The starting design was an antibody Fv, a heavy-chain (HC) and a light-chain (LC) variable domain, set against a DUF427 domain-containing protein. Structures and binding outcomes were all computed, and none was measured.

Target sequence: MSTGHRITIEQGTEHVRVVRDGQTIAESHSPLLLRETGCPVRYYLPPEDVRTELLTPSDTSTHCPFKGDASYWSLAGAPDLVWAYPTPKAEVAQVKDHFCFYDTEVVAA

Starting design: VH: QVQLVQSGAEVKKPGASVKVSCKASGYNFNYKAINWVRQAPGQGLEWIGWIIPGSGETKYNEKFKGRVTMTRDTSISTAYMELSRLRSDDTAVYYCATSKIPNPRDLAYWGQGTLVTVSS VL: DIQMTQSPSSLSASVGDRVTITCKASQNIYEVLAWFQQKPGKAPKALIYSTSYLYSGVPSRFSGSGSGTDFTLTISSLQPEDFATYYCQQYMSLPFTFGQGTKLEIK

This is the structural model for those sequences.
């Protein structure tokens, strides 16, 4: 899709941390950086950097015509705060099963 | 629950400027673009542009480039659209709208609208 | 810019009728089309995104179909609260553009 909508994905080296109620939920030095027209930069975290035992699967699903179907997880007291694309469209295949968090903090060294 | 609340109606003379505000609540303001759309009386809808609050990045419909400025204040979760050198055909209801995360571009949630009347 | 053309411009129907509104794009927008309902004095309400996906809280009597350049909004059993103006919108390319609207009157 080249007509004014652009998605790029790059392997980042940023230190990214997700903290909620004083608890670190995820922390990565290897986030994927997804840049998309009309969106802020999104950090997609590899599953090994995420405390997945703290995530509760949700029945929520949404469709993006550019990325595919998103699945959601809830975090204690915060519904649908986390999403991933289990079967992403080919042009964004790199994000498969990476988690994206609402309120991802980039930590300064 | 996502909510967008806009500033009140304005009456302006030709050549003046207007600045409309859109206060967001119920989501992280930095994470969704704020779009601006207008509707002249008895007419259809016209997209003006968007701002990404986190970065301040903007895109404007070329029809308005040079006359429109979109800004935001992240400390109060508020987006602004300023239209300068107003003409009578700028009389319209101005709406802000935002997407449903993670969708980037749909206009899922709308403010109540702000009537701007430009008359001599 | 991508021009969106709706048909018909206005329509009268009875409660319980099946209503169909069409939207044609001047170039391929794939599935990247939304439908909105607007009542007098109110902001547009989003009904459908990506051609056929209903937003939460939208009644199941609304459905969308199509691809490429030709799209359809269907109301399977018209209700009194469905009188409104309906707009299609492409969000494939900037600038985003809307159809001219279809006014639906209930009789």
């Amino acid at each position: 899709m080249s007509t004014g909508h652009r998605i790029t994905i790059e392997q980042g080296t940023e230190h990214v941390r997700v903290v909620r109620d004083g608890q670190t939920i995820a922390e990565s030095h290897s986030p994927l950086l997804l840049r998309e027209t009309g969106c802020p930069v999104r950090y997609y975290l590899p599953p090994e950097d995420v405390r997945t035992e703290l995530l509760t699967p949700s029945d929520t699903s949404t469709h993006c015509p550019f990325k595919g179907d998103a699945s959601y997880w809830s975090l204690a007291g915060a519904p649908d705060l986390v999403w991933a694309y289990p079967t992403p469209k080919a042009e964004v295949a790199q994000v498969k099963d990476h988690f994206c968090f609402y309120d991802t903090e980039v930590v300064a060294a | 629950q996502v909510q967008l609340v806009q500033s009140g109606a304005e009456v302006k003379k030709p050549g003046a400027s207007v600045k409309v505000s859109c206060k967001a609540s119920g989501y992280n303001f930095n994470y969704k673009a704020i779009n601006w759309v207008r509707q002249a009386p008895g007419q259809g809808l016209e997209w003006i542009g968007w701002i990404i609050p986190g970065s301040g990045e903007t895109k404007y419909n070329e029809k308005f480039k040079g006359r429109v400025t979109m800004t935001r204040d992240t400390s109060i979760s508020t987006a602004y659209m300023e239209l300068s050198r107003l003409r009578s055909d700028d009389t319209a209801v101005y709406y802000c709208a935002t997407s449903k995360i993670p969708n980037p571009r749909d206009l899922a949630y709308w403010g109540q609208g702000t009537l701007v009347t430009v008359s001599s | 810019d991508i021009q969106m053309t709706q048909s018909p411009s206005s329509l009268s129907a009875s409660v319980g009728d099946r209503v169909t509104i069409t939207c044609k794009a001047s170039q391929n927008i794939y599935e990247v089309l939304a439908w909105f309902q607007q009542k007098p004095g109110k902001a547009p309400k989003a009904l459908i995104y990506s051609t056929s996906y209903l937003y939460s809280g939208v009644p199941s009597r609304f459905s969308g179909s199509g691809s490429g350049t030709d799209f359809t909004l269907t109301i399977s059993s018209l209700q009194p609260e469905d009188f409104a103006t309906y707009y299609c919108q492409q969000y494939m390319s900037l600038p985003f553009t809307f159809g001219q609207g279809t006014k639906l009157e209930i009789k």

Numbering runs sequentially along each chain rather than by an antibody scheme, and residues without an HC or LC label belong to the target.

CDR-H3 lay in the middle of the modelled interface, with HC Ile101 and HC Pro102 against Trp83 and nearby aromatics, HC Asn103 hydrogen-bonded to the His63 backbone, and HC Arg105 at His5. CDR-H1 met Arg42, Tyr102 and Asp103, while CDR-H2 covered the loop from Thr37 to Pro40. The light chain gathered around His63, Pro65 and Phe66. Each step made one change to the parent sequence, meaning the best design up to that point.

## Step 1: LC S50M

The LC S50M variant was predicted to be a much weaker binder than the parent sequence. In CDR-L2, LC Ser50 had only grazed His63 and Pro65. The methionine variant could not be placed reliably, so its contacts were unknown, but a long side chain may have lacked room there.

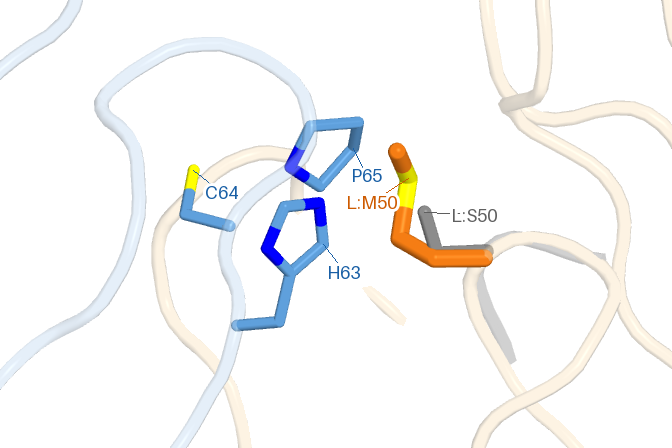
LC S50M laid onto the parent's pose near His63, Cys64 and Pro65, with the old side chain gray, the new one orange and target residues blue. Throughout, dashed lines are the polar contacts of just the one model drawn; the discussion ignores those that don't recur across predictions.

## Step 2: LC Y49V

With LC Y49V, predicted association with the target was disfavored relative to the parent sequence. Although a framework residue, LC Tyr49 had rested against His63 and hydrogen-bonded to its backbone. The variant gave no trustworthy pose, but valine has neither the reach nor the hydroxyl to do the same.

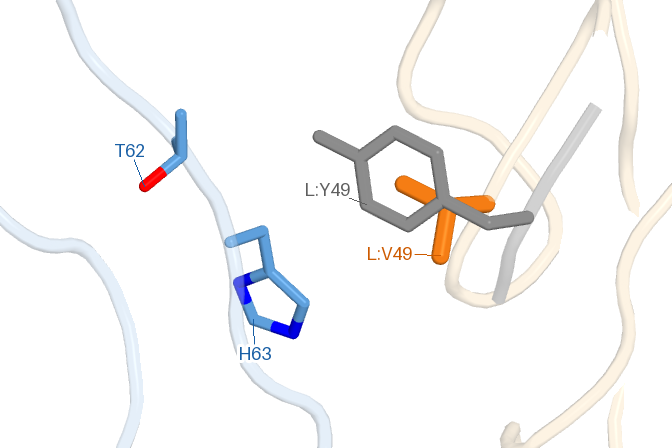
LC Y49V beside Thr62 and His63.

## Step 3: LC Y49L

The modelled complex bearing LC Y49L was likely looser than with the parent sequence. Its pose was again uncertain. Leucine offered more hydrophobic bulk than valine but still no ring or hydroxyl, suggesting that a greasy side chain alone could not replace tyrosine at His63.

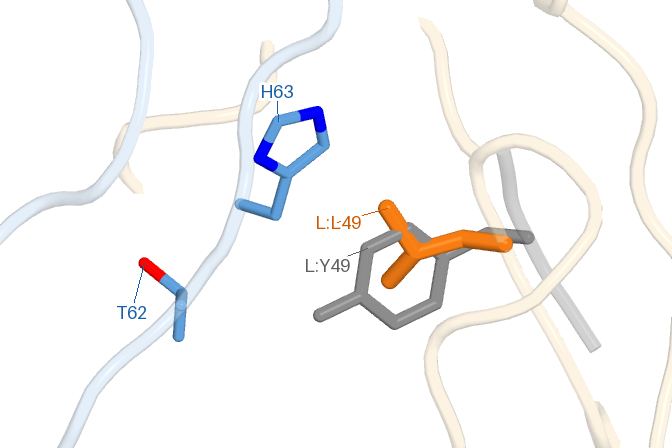
LC Y49L next to Thr62 and His63.

## Step 4: HC R105W

In predicted binding, the HC R105W variant was greatly improved. HC Arg105, in CDR-H3, had packed against His5 and hydrogen-bonded to it. Tryptophan spread across Gly4, His5 and Thr37 and formed a hydrogen bond to the Thr37 backbone. A broad, rigid ring with its own donor probably suited these two adjoining loops better than a flexible, charged chain.

Elsewhere, HC Tyr31 gained a bond to the Phe101 backbone, and LC Val32 lost contact with Phe66. This variant became the parent sequence.

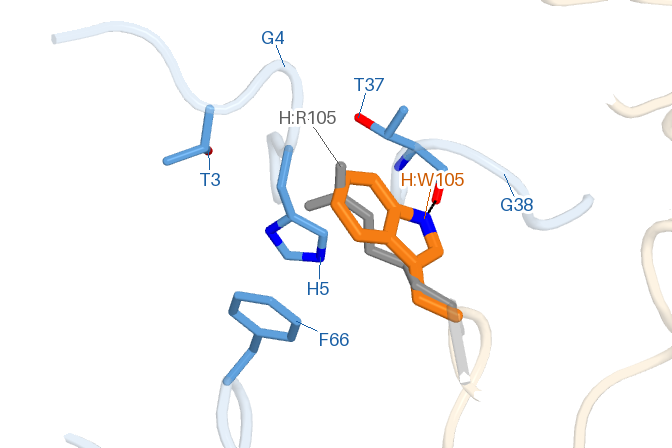
HC R105W among Gly4, His5, Thr37 and Gly38.

## Step 5: HC Y27R

The HC Y27R variant was computed to bind more weakly than the parent sequence. In CDR-H1, arginine traded the tyrosine's packing on Tyr102 for a salt bridge with Asp103. HC Asn28 lost its own hydrogen bond to Asp103, HC Tyr31 its bond to Phe101, and HC Ile52 its contact with Pro40. The new ion pair apparently did not repay these losses.

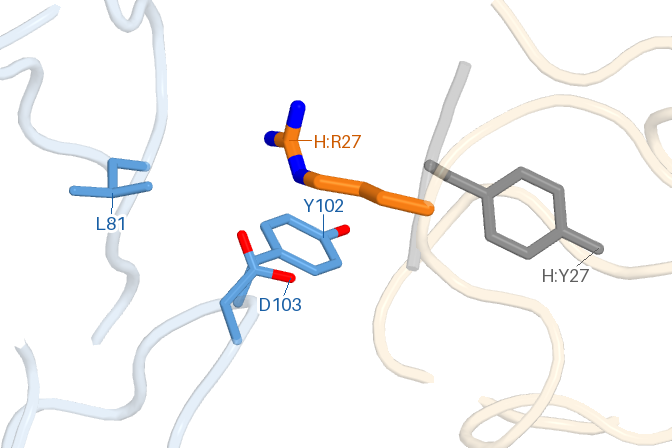
HC Y27R near Leu81, Tyr102 and Asp103.

## Step 6: LC Y91M

For the binder carrying LC Y91M, modelled association was on par with the parent sequence. Tyrosine and methionine at this CDR-L3 position both merely brushed Phe66. Other contacts shifted in both directions: HC Trp105 bonded to His5 but left Gly4, LC Val32 regained Phe66, and HC Pro102 lost a backbone bond to Lys67. The tyrosine ring seemed dispensable, but the change was not kept.

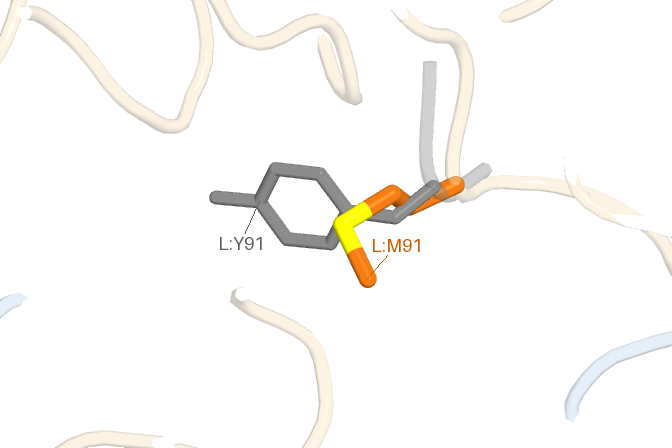
LC Y91M, with no target residue near enough to be drawn.

## Step 7: LC E31D

The predicted complex with LC E31D was likely no different in strength from the parent's. LC Glu31, in CDR-L1, had hydrogen-bonded to His63 and lain against Pro65, whereas the shorter aspartate scarcely reached either. HC Tyr31 also lost its bond to Phe101. These contacts appeared to contribute little, and the parent sequence stayed.

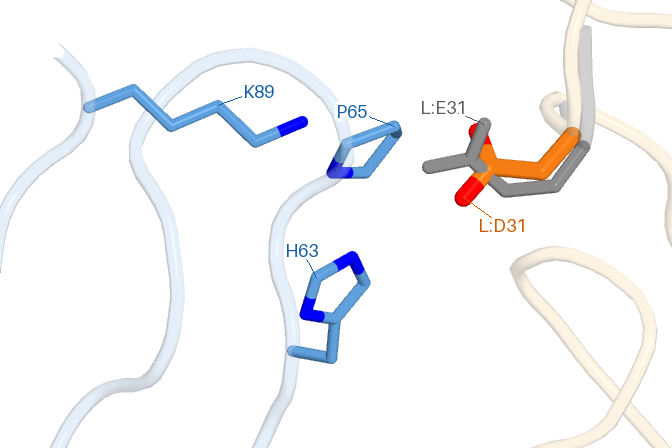
LC E31D with His63, Pro65 and Lys89.

## Step 8: LC S50I

Binding by the LC S50I variant was predicted to be severely impaired. Isoleucine packed on Pro65, which serine had only skimmed, and HC Pro102 gained a backbone bond to Arg42. However, HC Pro102 lost its bond to Lys67, HC Asn103 came off Cys64, and HC Tyr31 let go of Phe101. Taken with methionine, this suggested that hydrophobic bulk here disturbed the seating of the neighboring loops.

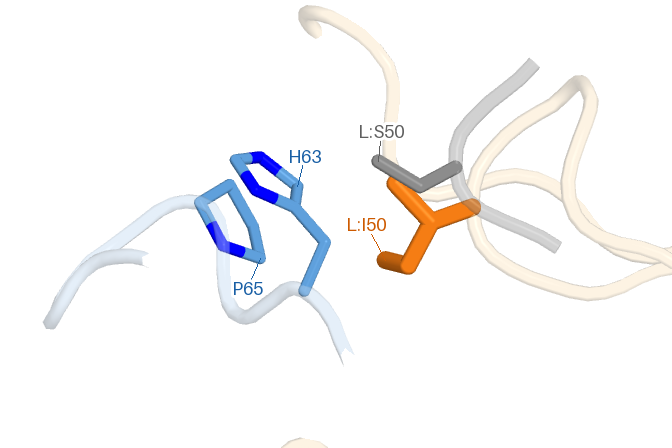
LC S50I facing His63 and Pro65.

## Step 9: HC I101P

The HC I101P variant was expected to be a far weaker binder than the parent sequence. HC Ile101 had packed on Trp83 and Tyr102 while its backbone bonded to Tyr72, and proline retained only the Tyr102 contact. HC Asn28 also lost Asp103, and HC Ile52 lost Cys39 and Pro40. Proline restricts the backbone and removes its amide hydrogen, which may have distorted CDR-H3.

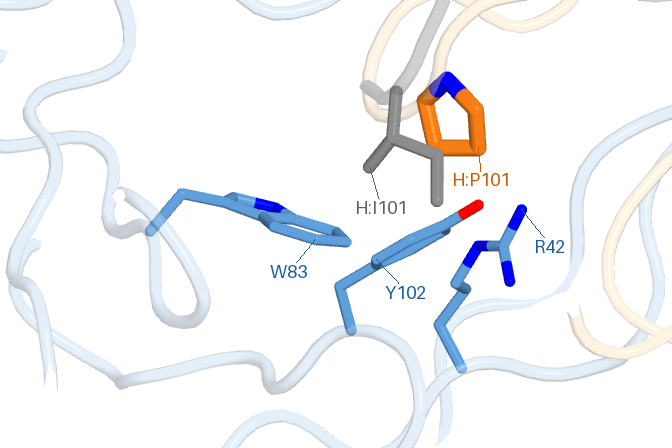
HC I101P beside Arg42, Trp83 and Tyr102.

## Step 10: LC Q27A

With LC Q27A, computed association matched that of the parent sequence. Neither glutamine nor alanine at this CDR-L1 position touched the target consistently. The bond from LC Glu31 to His63 disappeared without evident cost, as in step 7. The change was not carried forward.

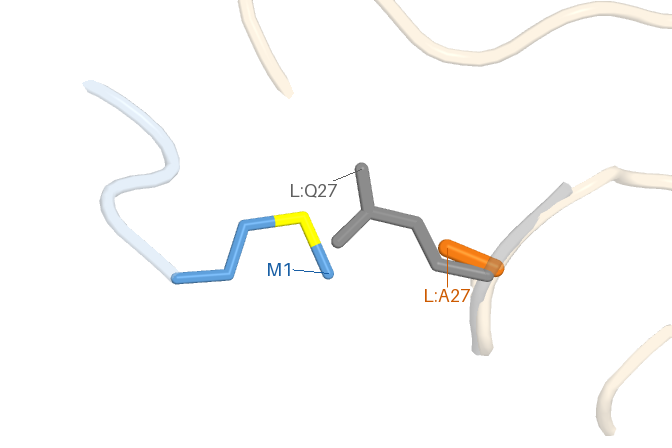
LC Q27A near Met1.

## Step 11: HC I101V

The modelled complex bearing HC I101V was likely about as tight as with the parent sequence. Valine preserved the backbone bond to Tyr72 and the packing on Trp83 and Tyr102, and only the LC Glu31 bond to His63 was lost. Unlike proline, it kept both the β-branch and an ordinary backbone, which seemed sufficient. The parent sequence retained isoleucine.

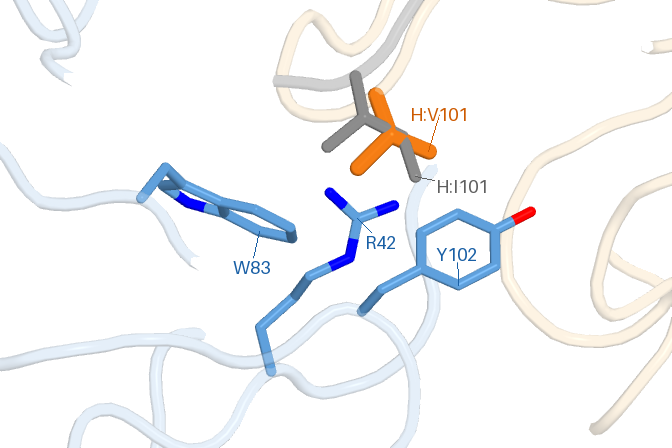
HC I101V against Arg42, Trp83 and Tyr102.

## Step 12: LC Y53T

In predicted binding, the LC Y53T variant was impaired. LC Tyr53, in CDR-L2, had leaned on His63, but threonine made no lasting target contact. As at LC position 49, a long aromatic side chain appeared to be needed to reach the histidine.

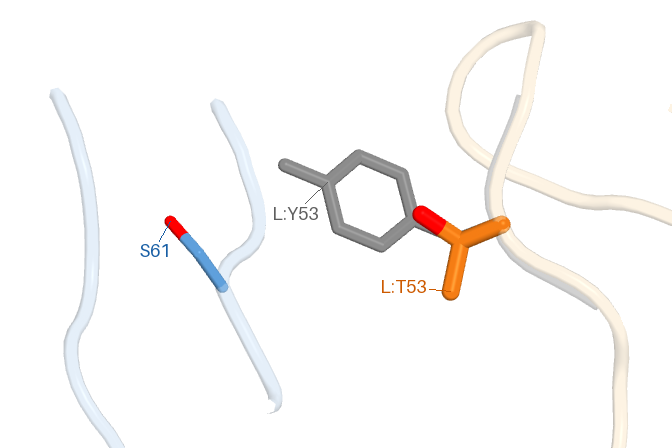
LC Y53T near Ser61, with the old binder laid onto the new pose.

## Step 13: HC Y31D

The HC Y31D variant was predicted to bind more strongly than the parent sequence. HC Tyr31, in CDR-H1, had packed on Arg42, Trp83 and Tyr102 and bonded to the Phe101 backbone. Aspartate gave those up, kept the bond from its own backbone to Arg42, and sat close to the like-charged Asp103. Elsewhere, HC Pro104 exchanged Cys39 for Phe66, LC Ser50 settled on Pro65, and HC Ile52 lost Pro40.

The contacts did not readily explain the gain, though attraction to the positive Arg42 was one possibility. This variant became the parent sequence.

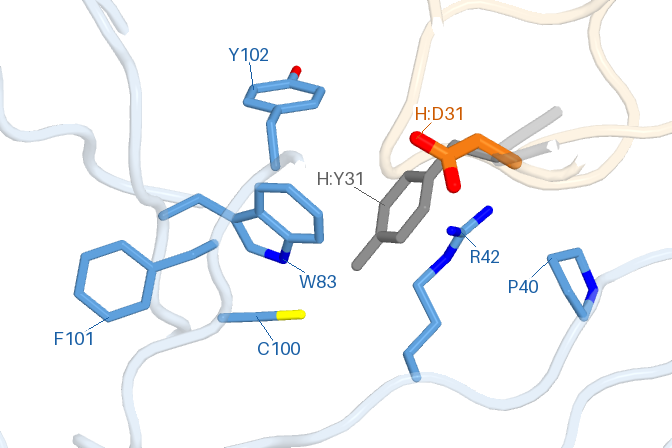
HC Y31D among Arg42, Trp83, Phe101 and Tyr102.

## Step 14: HC I52N

For the binder carrying HC I52N, predicted association was less favorable than for the parent sequence. HC Ile52, in CDR-H2, had covered Gly38 and Cys39. Asparagine replaced that packing with a hydrogen bond to the Cys39 backbone. This loop seemed to prefer nonpolar cover, perhaps because the amide paid a price for shedding water.

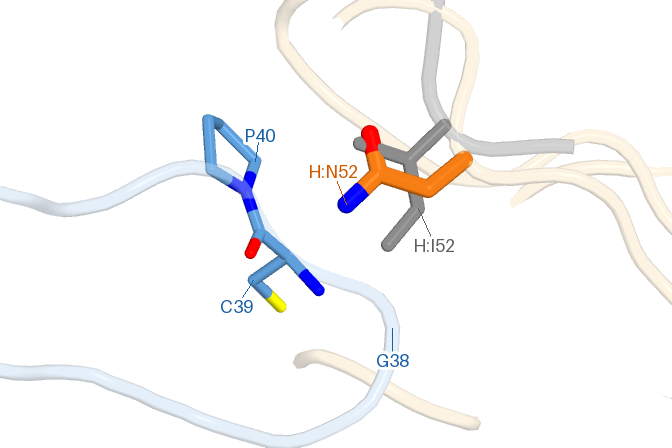
HC I52N over Gly38, Cys39 and Pro40.

## Step 15: HC N103S

The computed complex with HC N103S was likely looser than the parent's. Serine still touched Cys64 but lacked the asparagine's hydrogen bond to the His63 backbone, presumably being too short. Around it, HC Ile101 moved from Trp83 and Tyr102 to Thr62, and HC Pro102 lost its bond to Lys67. Renewed packing on Cys39 and Pro40 did not appear to compensate.

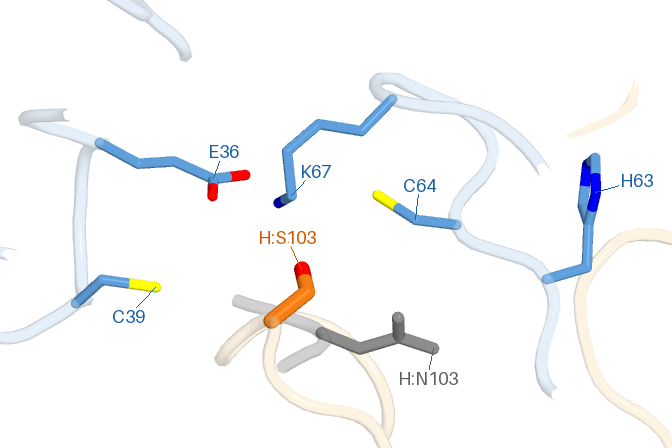
HC N103S near His63, Cys64 and Lys67.

## Step 16: LC Y91N

Predicted binding improved with LC Y91N. In this parent, LC Tyr91 had packed on Pro65, whereas asparagine had no persistent target contact. HC Asp31 gained a bond to the Asp103 backbone and HC Ile52 recovered Pro40, while HC Ile101 shifted from Trp83 and Tyr102 to Thr62 and LC Ser50 left Pro65.

The benefit was therefore probably indirect. A small polar residue may have let the loops resettle in a way that methionine, tried in an earlier parent, had not. This variant became the parent sequence.

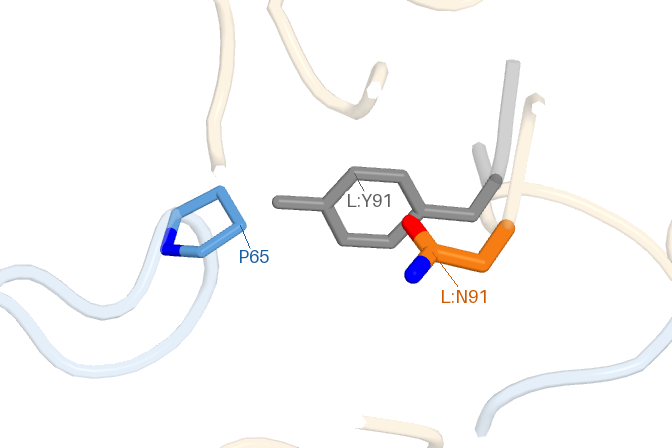
LC Y91N beside Pro65.

## Step 17: HC N103F

The HC N103F variant was modelled as a weaker binder than the parent sequence. Phenylalanine packed on both Cys64 and Pro65 but could not hydrogen-bond to the His63 backbone. Next door, HC Pro104 gained Gly38 but lost His5 and Phe66. A smaller and a larger replacement had now both lost the His63 bond and fared worse, pointing to the asparagine amide as the useful feature.

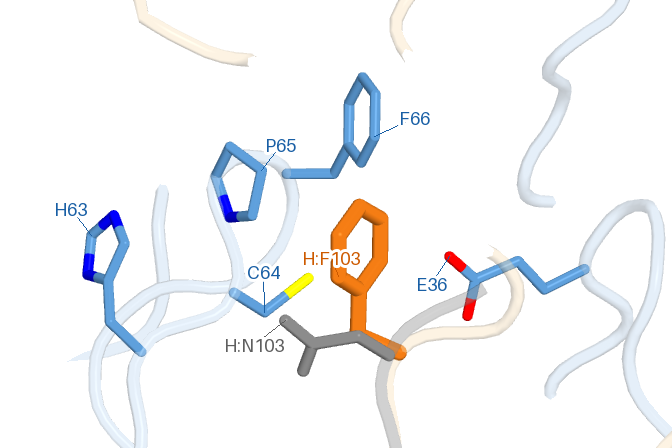
HC N103F with His63, Cys64, Pro65 and Phe66.

## The final design

The best design came from step 16 and carried HC R105W + HC Y31D + LC Y91N. Its interface was modelled with confidence, and its predicted binding was far better than that of the starting design.

Final sequence: VH: QVQLVQSGAEVKKPGASVKVSCKASGYNFNDKAINWVRQAPGQGLEWIGWIIPGSGETKYNEKFKGRVTMTRDTSISTAYMELSRLRSDDTAVYYCATSKIPNPWDLAYWGQGTLVTVSS VL: DIQMTQSPSSLSASVGDRVTITCKASQNIYEVLAWFQQKPGKAPKALIYSTSYLYSGVPSRFSGSGSGTDFTLTISSLQPEDFATYYCQQNMSLPFTFGQGTKLEIK

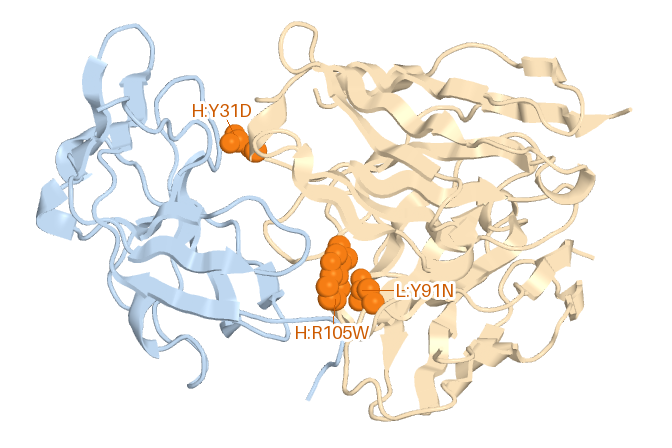
The whole final complex, with the target pale blue, the binder pale orange and the side chains that differ from the start as orange spheres.

## What this target wants

The predictions favored a binder that surrounded His63, with tyrosines at LC 49 and LC 53 and an asparagine at HC 103 bonding to the histidine's backbone. They favored tryptophan at HC 105 against His5 and Thr37, the largest single gain, and a nonpolar side chain at HC 52 over Gly38 to Pro40. Isoleucine and valine served equally at HC 101. Aspartate at HC 31 and asparagine at LC 91 were both preferred to tyrosine, for less certain reasons. LC 27 and LC 31 tolerated the shorter side chains tried.

The predictions argued most strongly against hydrophobic bulk in place of serine at LC 50 and against proline at HC 101. They also disfavored removing either tyrosine beside His63, replacing the amide at HC 103, and trading the packing at HC 27 or HC 52 for a salt bridge or hydrogen bond.